# Mutating a minibinder against a Kangiellaceae monooxygenase

The target is an antibiotic biosynthesis monooxygenase from Kangiellaceae.

Target sequence: MIRVIIERVIQEGKLDDYHALIRQAKNKASNSAGFLTGEIFHVKDNPNHVIVMSCWDSFDTWEVWAESEHRLDLLDAIRPLLESDEKVTVLESSHLKS

Starting binder sequence: MSLEEKIERVAELIREFNREFAQDDPKSLAKMKRYLKELEDPNISLIQKHMVAKDMIRYARLIAKKKGKEALEMVKKIKKALQ

Co-folded model of the target and the binder:
């Protein structure tokens, strides 16, 4: 089980266009093998700084989605809406108990 | 090398890749040519061109997976040229 954090900064006035595209992408990702959960956020008081958190059963299943034509089509469509390149962080559990 | 020079190098290598590996797939070739046209557009910022170059390399890797080891090695060379 792994988690993926994607950070994007959306250009001023483009957030509605971004939300429309990301809604469709969430549907396609949710049908991918190994997808467990996904949620879309924006930073409190900074709505153009958006965050996607997803959980996948393995790195391999994330990588299949990440390199899929569906994801590449999403990246192509949202690219004109971005201020800069997205930042992707792949996380694994430290296995520390609280 | 400057980022602009790296992008021009990547475009040159992608044209070679298209000649060797994409000619038998008109749909993929058309998409790759659209990326190349965006890199030549003076109205697109250098930051946007850098993102276009990255997306183009990702799509080239999709093509290369269907074509075999030689194509995959060429995509690795192209990716290094942008780094």
């Amino acid at each position: 089980m792994i988690r993926v954090i994607i950070e994007r900064v959306i250009q001023e006035g483009k957030l509605d266009d971004y939300h429309a595209l990301i809604r469709q992408a969430k549907n396609k990702a949710s049908n991918s093998a190994g997808f467990l959960t996904g949620e879309i956020f924006h930073v409190k008081d900074n709505p153009n700084h958006v965050i996607v958190m997803s959980c996948w059963d393995s790195f391999d299943t994330w990588e299949v989605w990440a390199e899929s034509e569906h994801r590449l089509d999403l990246l192509d469509a949202i690219r004109p809406l971005l201020e800069s390149d997205e930042k992707v962080t792949v996380l694994e559990s430290s296995h520390l108990k609280s | 090398m400057s980022l602009e020079e790296k992008i021009e190098r990547v475009a040159e290598l992608i044209r070679e890749f298209n000649r060797e590996f994409a000619q038998d797939d008109p749909k993929s070739l058309a998409k790759m040519k659209r990326y190349l046209k965006e890199l030549e557009d003076p109205n697109i910022s250098l930051i946007q061109k850098h993102m276009v170059a990255k997306d183009m390399i990702r799509y080239a890797r999709l093509i290369a997976k269907k074509k075999g080891k030689e194509a995959l090695e060429m995509v690795k060379k192209i990716k290094k040229a942008l780094q």

All structures and effects on binding described here are computed predictions, not measurements.

## Charged residues facing target Glu67 to Arg79

Does R58E compromise the starting binder's predicted binding?

Result: Yes, predicted binding is severely compromised. In the starting design, which serves as the baseline, Arg58 on binder helix 3 rests against target Leu72. The variant has no reliable pose, so its new contacts are unknown. Glutamate offers a shorter hydrocarbon stretch to lay against leucine and brings negative charge toward an acidic surface, either of which could explain the loss. Arg58 stays.

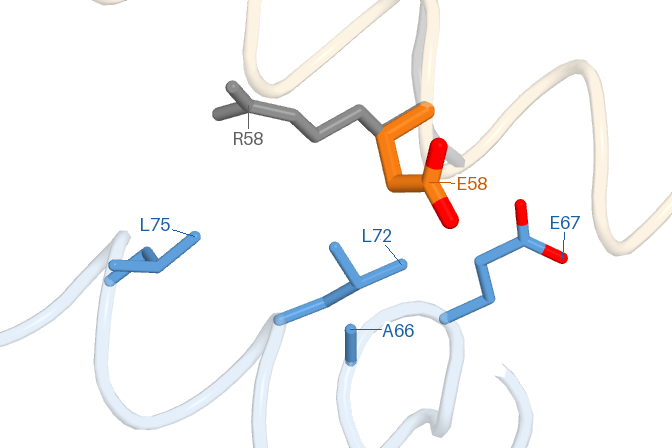
R58E laid onto the baseline pose, with the old side chain gray, the new one orange, and target Ala66, Glu67, Leu72 and Leu75 blue. These views use one predicted model apiece and draw its polar contacts as dashes; a bond that most other predictions lack is treated as absent in the text.

Suppose R61E is introduced into the binder. What happens to its binding?

Result: It is predicted to weaken. Arg61, about a turn further along binder helix 3, forms a salt bridge with target Glu67. Reversing its charge would set two carboxylates face to face, a plausible reason why the variant cannot be placed with confidence. The baseline is unchanged.

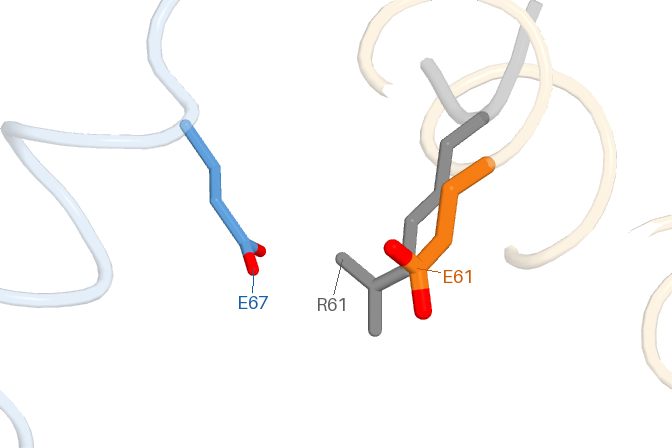
R61E beside target Glu67.

Does D55K reduce binding to the target?

Result: Yes, it greatly reduces predicted binding. Asp55 on binder helix 3 has mixed surroundings: it pairs with target Arg79 but lies near the like charge of target Asp76. Lysine might suit the aspartate, yet it would probably repel the arginine and needs more room. No dependable pose emerges, and the mutation is dropped.

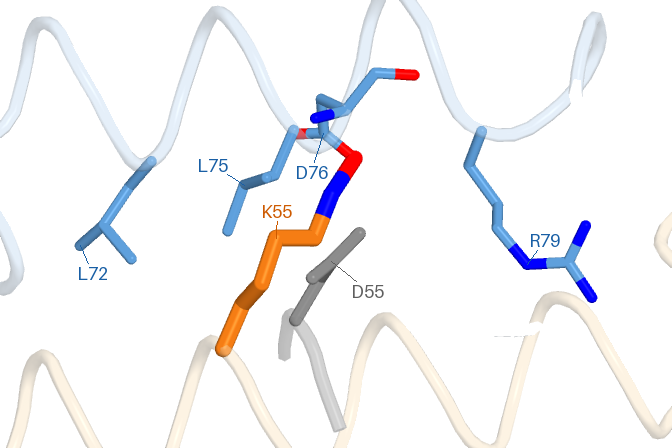
D55K among target Leu72, Leu75, Asp76 and Arg79.

What do R34E and R61A together do to affinity for the target?

Result: They lower predicted affinity sharply. In the baseline, Arg34 on binder helix 2 bridges to target Asp76, and binder Arg61 to target Glu67. One mutation reverses a positive charge and the other removes one, so both attractions are presumably lost. The variant's placement is uncertain, and the cost cannot be divided between the mutations. Neither is kept.

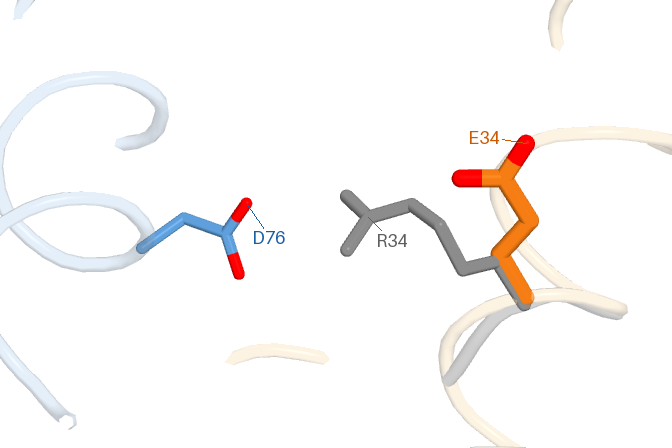
R34E laid onto the baseline pose, near target Asp76.

## Around target Arg79, the adjoining loop and Leu72

Is binding compromised by combining E38D and Q48M?

Result: Yes, modelled binding suffers badly. Glu38 on binder helix 2 forms a salt bridge with target Arg79, while Gln48 on binder helix 3 hydrogen-bonds to the backbone of target Arg79 and Leu82. Aspartate keeps the charge but is one carbon shorter, and methionine has no amide to donate hydrogen bonds. Either change might explain why the variant finds no convincing pose. The baseline stands.

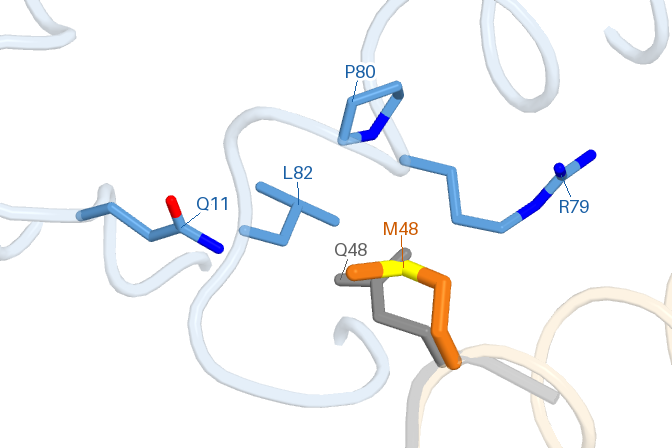
Q48M with target Gln11, Arg79, Pro80 and Leu82.

Suppose the binder receives Q48H, R61F and K65W. How does its binding respond?

Result: It is expected to weaken greatly. Binder Arg61 and Lys65, both on helix 3, pair with target Glu67, and uncharged aromatic rings cannot replace those salt bridges. Histidine can form hydrogen bonds, but its ring may not meet the target backbone as binder Gln48 does. Without a trustworthy pose these remain inferences, and all three mutations are discarded.

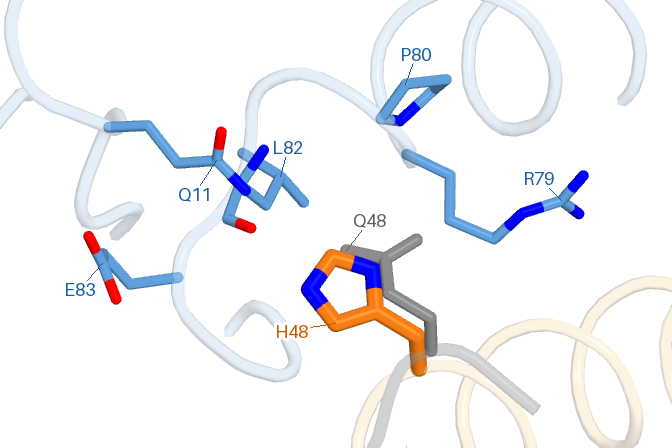
Q48H with target Gln11, Arg79, Pro80, Leu82 and Glu83.

Do E38K, Y59F and L62E together reduce binding?

Result: Yes, predicted binding falls steeply. On binder helix 3, Tyr59 lies against target Leu72 and Leu62 against target Glu69. Phenylalanine keeps the ring, but L62E would put an acid next to an acid, and E38K would turn the attraction to target Arg79 into repulsion. The charge changes are the likelier culprits, though neither is tested alone and the pose is unresolved. The variant is set aside.

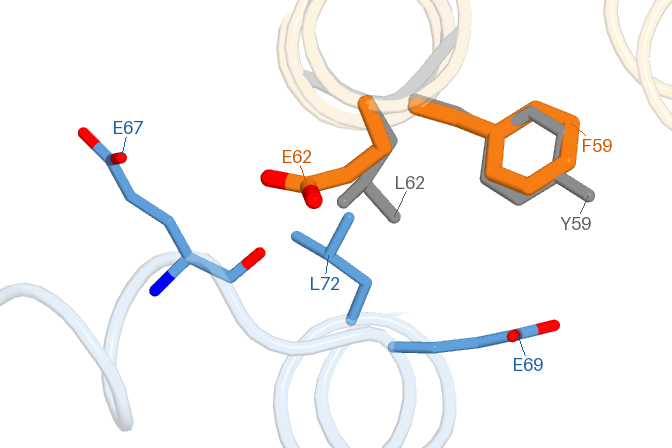
L62E and Y59F laid onto the baseline pose, with target Glu67, Glu69 and Leu72.

What does the pair M51Y and V52D do to affinity?

Result: It lowers computed affinity by a wide margin. Met51 on binder helix 3 nestles against target Arg79, Ser84 and Asp85, and binder Val52 also leans on that arginine. Although aspartate could in principle pair with arginine, the variant does not dock reliably. A rigid tyrosine may fit poorly where flexible methionine sits, or the nonpolar surface of valine may be missed. Both original residues stay.

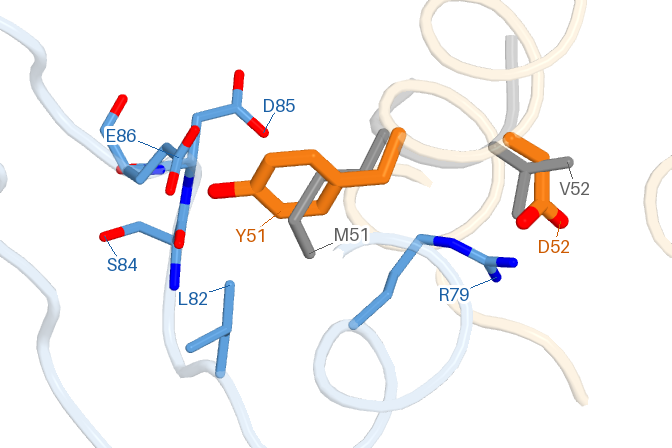
M51Y and V52D laid onto the baseline pose, with target Arg79, Leu82, Ser84, Asp85 and Glu86.

## The contact faces of binder helices 2 and 3

Do I47V and R61K compromise binding?

Result: They don't; they strengthen predicted binding, and this variant becomes the baseline. Both sit on binder helix 3. Val47 only grazes target Glu83 and Ser84, as isoleucine does, and Lys61 preserves the salt bridge with target Glu67. Elsewhere, binder Met51 gains contact with target Leu82. A small shift in seating may account for the improvement, but neither mutation can take the credit alone.

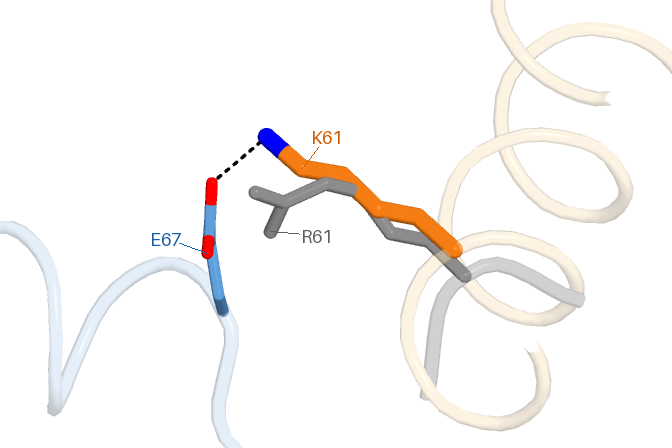
R61K beside target Glu67.

Suppose Y35F and M51Q are added to this baseline. What happens to binding?

Result: It is predicted to become much weaker. Tyr35 on binder helix 2 both presses against target Asp76 and hydrogen-bonds to it, and phenylalanine lacks the hydroxyl for such a bond. Glutamine is close to methionine in length but would make the contact with target Arg79, Leu82, Ser84 and Asp85 more polar. Either loss could leave the pose as uncertain as it is. Neither mutation carries forward.

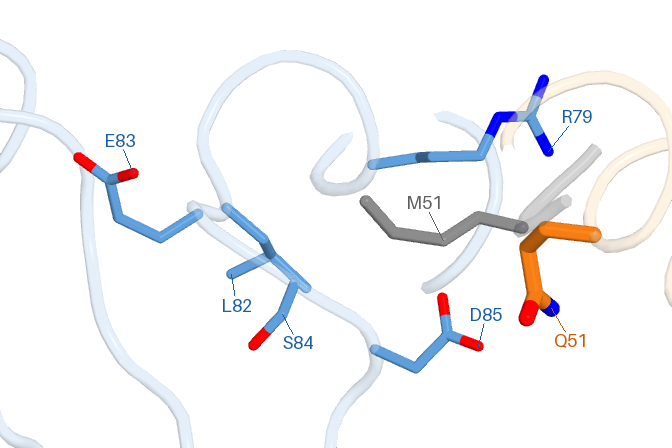
M51Q with target Arg79, Leu82, Glu83, Ser84 and Asp85.

Does combining E38W with Y59W reduce binding?

Result: Yes, it reduces modelled binding substantially. Replacing binder Glu38 gives up its salt bridge with target Arg79. Binder Tyr59 only brushes target Glu69 and Leu72 in this baseline, but a light contact need not mean there is room for a larger ring. Lost charge, added bulk or both may explain the lack of a settled pose. The baseline remains.

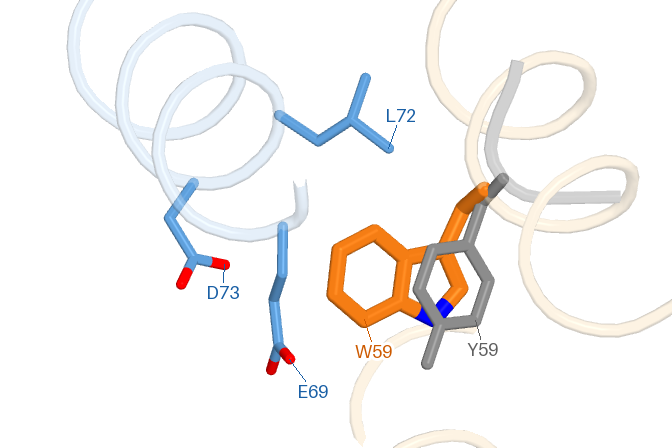
Y59W near target Glu69, Leu72 and Asp73.

What do K27H and K61E do to affinity for the target?

Result: They lower predicted affinity drastically. Lys27 on binder helix 2 makes only glancing contact with target Glu69, whereas binder Lys61 bridges to target Glu67. The variant has no credible pose and is rejected. Repulsion at position 61 would agree with the earlier R61E result, although K27H may add to the damage by removing more positive charge.

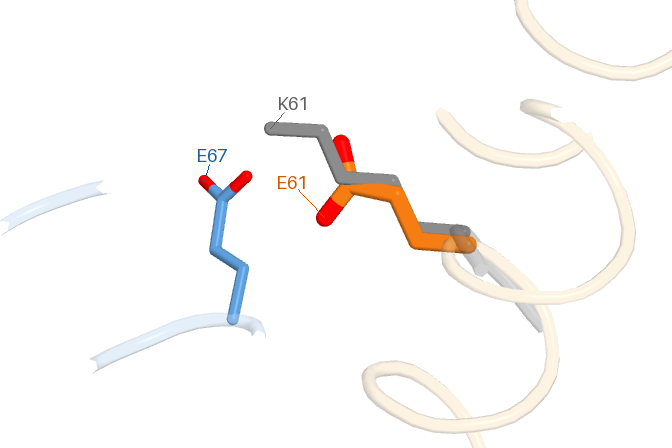
K61E beside target Glu67.

## Binder helix 3 and its neighbours

Does D55N compromise binding?

Result: It doesn't; it greatly strengthens predicted binding and joins the baseline. Binder Asp55 pairs with target Arg79 at the price of sitting near target Asp76. Asparagine, similar in size but neutral, gives up the salt bridge and hydrogen-bonds to Asp76 instead. Binder Gln48 also gains a hydrogen bond to target Arg79. Taken with D55K, this suggests that a site between opposite charges suits a small neutral amide, since either charge there would repel one neighbour.

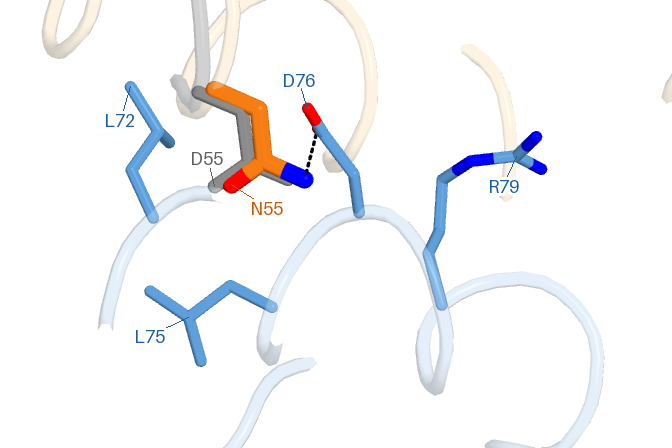
D55N among target Leu72, Leu75, Asp76 and Arg79.

Suppose K37A, I44L and H50K are introduced together. What happens to binding?

Result: Little change is predicted. Binder positions 37 on helix 2 and 50 on helix 3 make no lasting contact with the target before or after mutation. Leu44, in a binder loop, picks up only a faint touch of target Arg79. The outcome fits their peripheral location, and the baseline stays as it is.

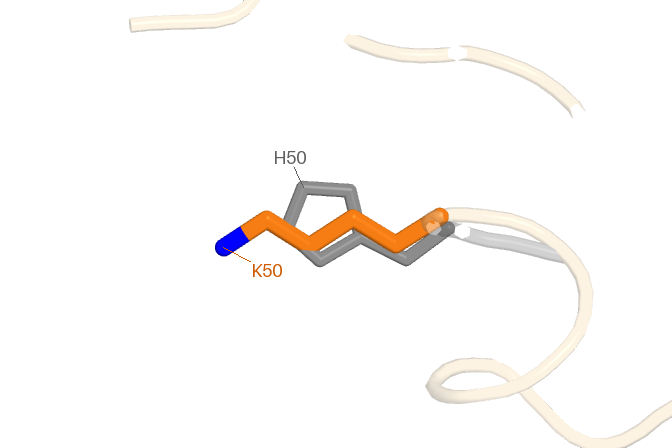
H50K, with no target residue close enough to be drawn.

Do Q48F, M51S and N55K reduce binding to the target?

Result: Yes, expected binding drops heavily. Phenylalanine cannot make the hydrogen bonds of binder Gln48 to target Arg79 and Leu82. Serine is probably too small to cover the target loop as binder Met51 does, and lysine replaces the amide bonded to target Asp76 with a charge near target Arg79. The pose is unreliable and the effects cannot be separated. None is retained.

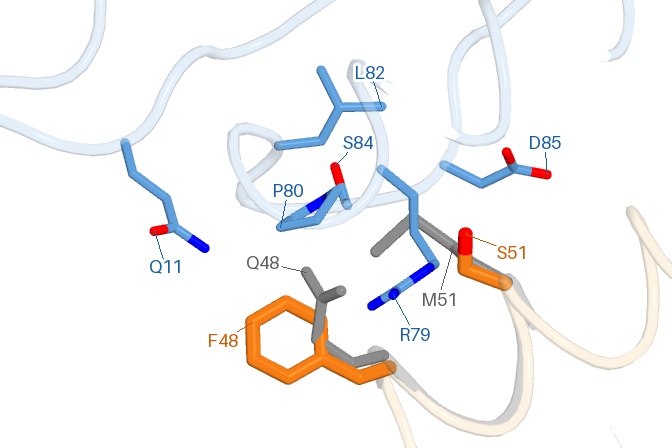
Q48F and M51S laid onto the baseline pose, with target Gln11, Arg79, Pro80, Leu82, Ser84 and Asp85.

What does the combination of K31Q, Y35K and K54R do to affinity?

Result: It lowers predicted affinity severely. On binder helix 2, Lys31 bridges to target Asp73 and Asp76, and Tyr35 also engages Asp76. Glutamine removes the charge from the first and lysine removes the ring from the second. K54R on helix 3 keeps the charge that pairs with target Asp85 and looks milder, but it is not tested alone. The variant lacks a well-defined pose and is dropped.

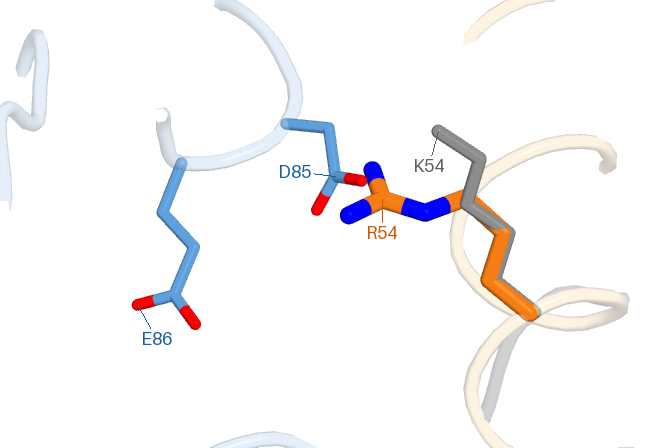
K54R laid onto the baseline pose, near target Asp85 and Glu86.

Is binding compromised by I44L, H50K and L62I together?

Result: No, predicted binding improves, and all three are kept. Binder Leu44 again skims target Arg79, and Lys50 has no stable contact. Binder Leu62 lies against target Glu69 and Leu72, while Ile62 retains only Glu69. Binder Arg58 also comes near the like charge of target Arg71. These contacts do not explain the gain. Since I44L and H50K change little alongside K37A, L62I is a plausible contributor, though no variant isolates it.

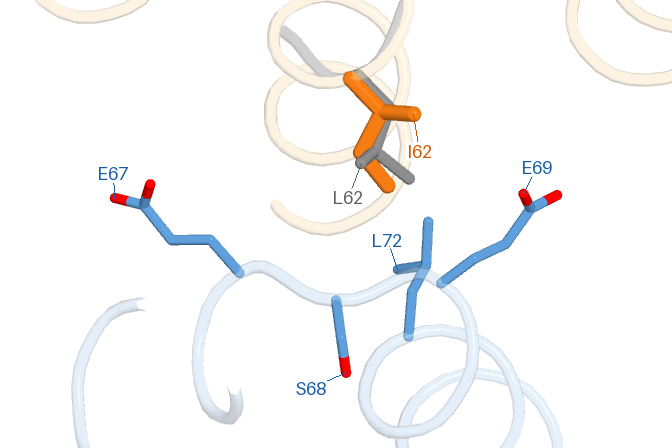
L62I with target Glu67, Ser68, Glu69 and Leu72.

## The whole interface

The best design carries I44L, I47V, H50K, D55N, R61K and L62I. It is predicted to bind far better than the starting design, with a confidently modelled interface.

Final binder sequence: MSLEEKIERVAELIREFNREFAQDDPKSLAKMKRYLKELEDPNLSLVQKKMVAKNMIRYAKIIAKKKGKEALEMVKKIKKALQ

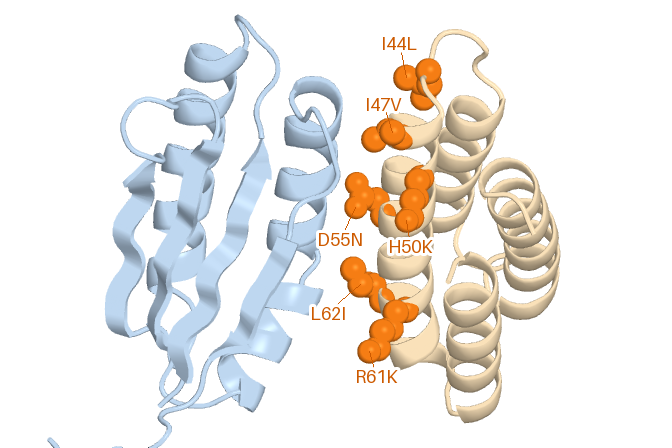
The final complex, with the target pale blue, the binder pale orange and side chains that differ from the start as orange spheres.

The predictions favor positive binder side chains opposite the target's acids: Lys31 for Asp73 and Asp76, Lys54 for Asp85, and Lys61 and Lys65 for Glu67. Around target Asp76 and Arg79, they favor a more mixed set, with binder Glu38 supplying negative charge and Tyr35, Gln48 and Asn55 supplying hydrogen bonds. The neutral amide at position 55 is the one gain traced to a single mutation.

For packing, the models favor flexible, nonpolar Met51 against the target loop, Val52 against target Arg79, long Arg58 and aromatic Tyr59 against target Leu72, and aliphatic Ile62 against target Glu69.

They disfavor glutamate at binder positions 58 and 61 and lysine at 55. Variants that put new aromatic bulk at contact sites, remove hydrogen-bonding groups or make positions 51 and 52 polar also fare poorly in prediction, although that evidence comes only from combined mutations.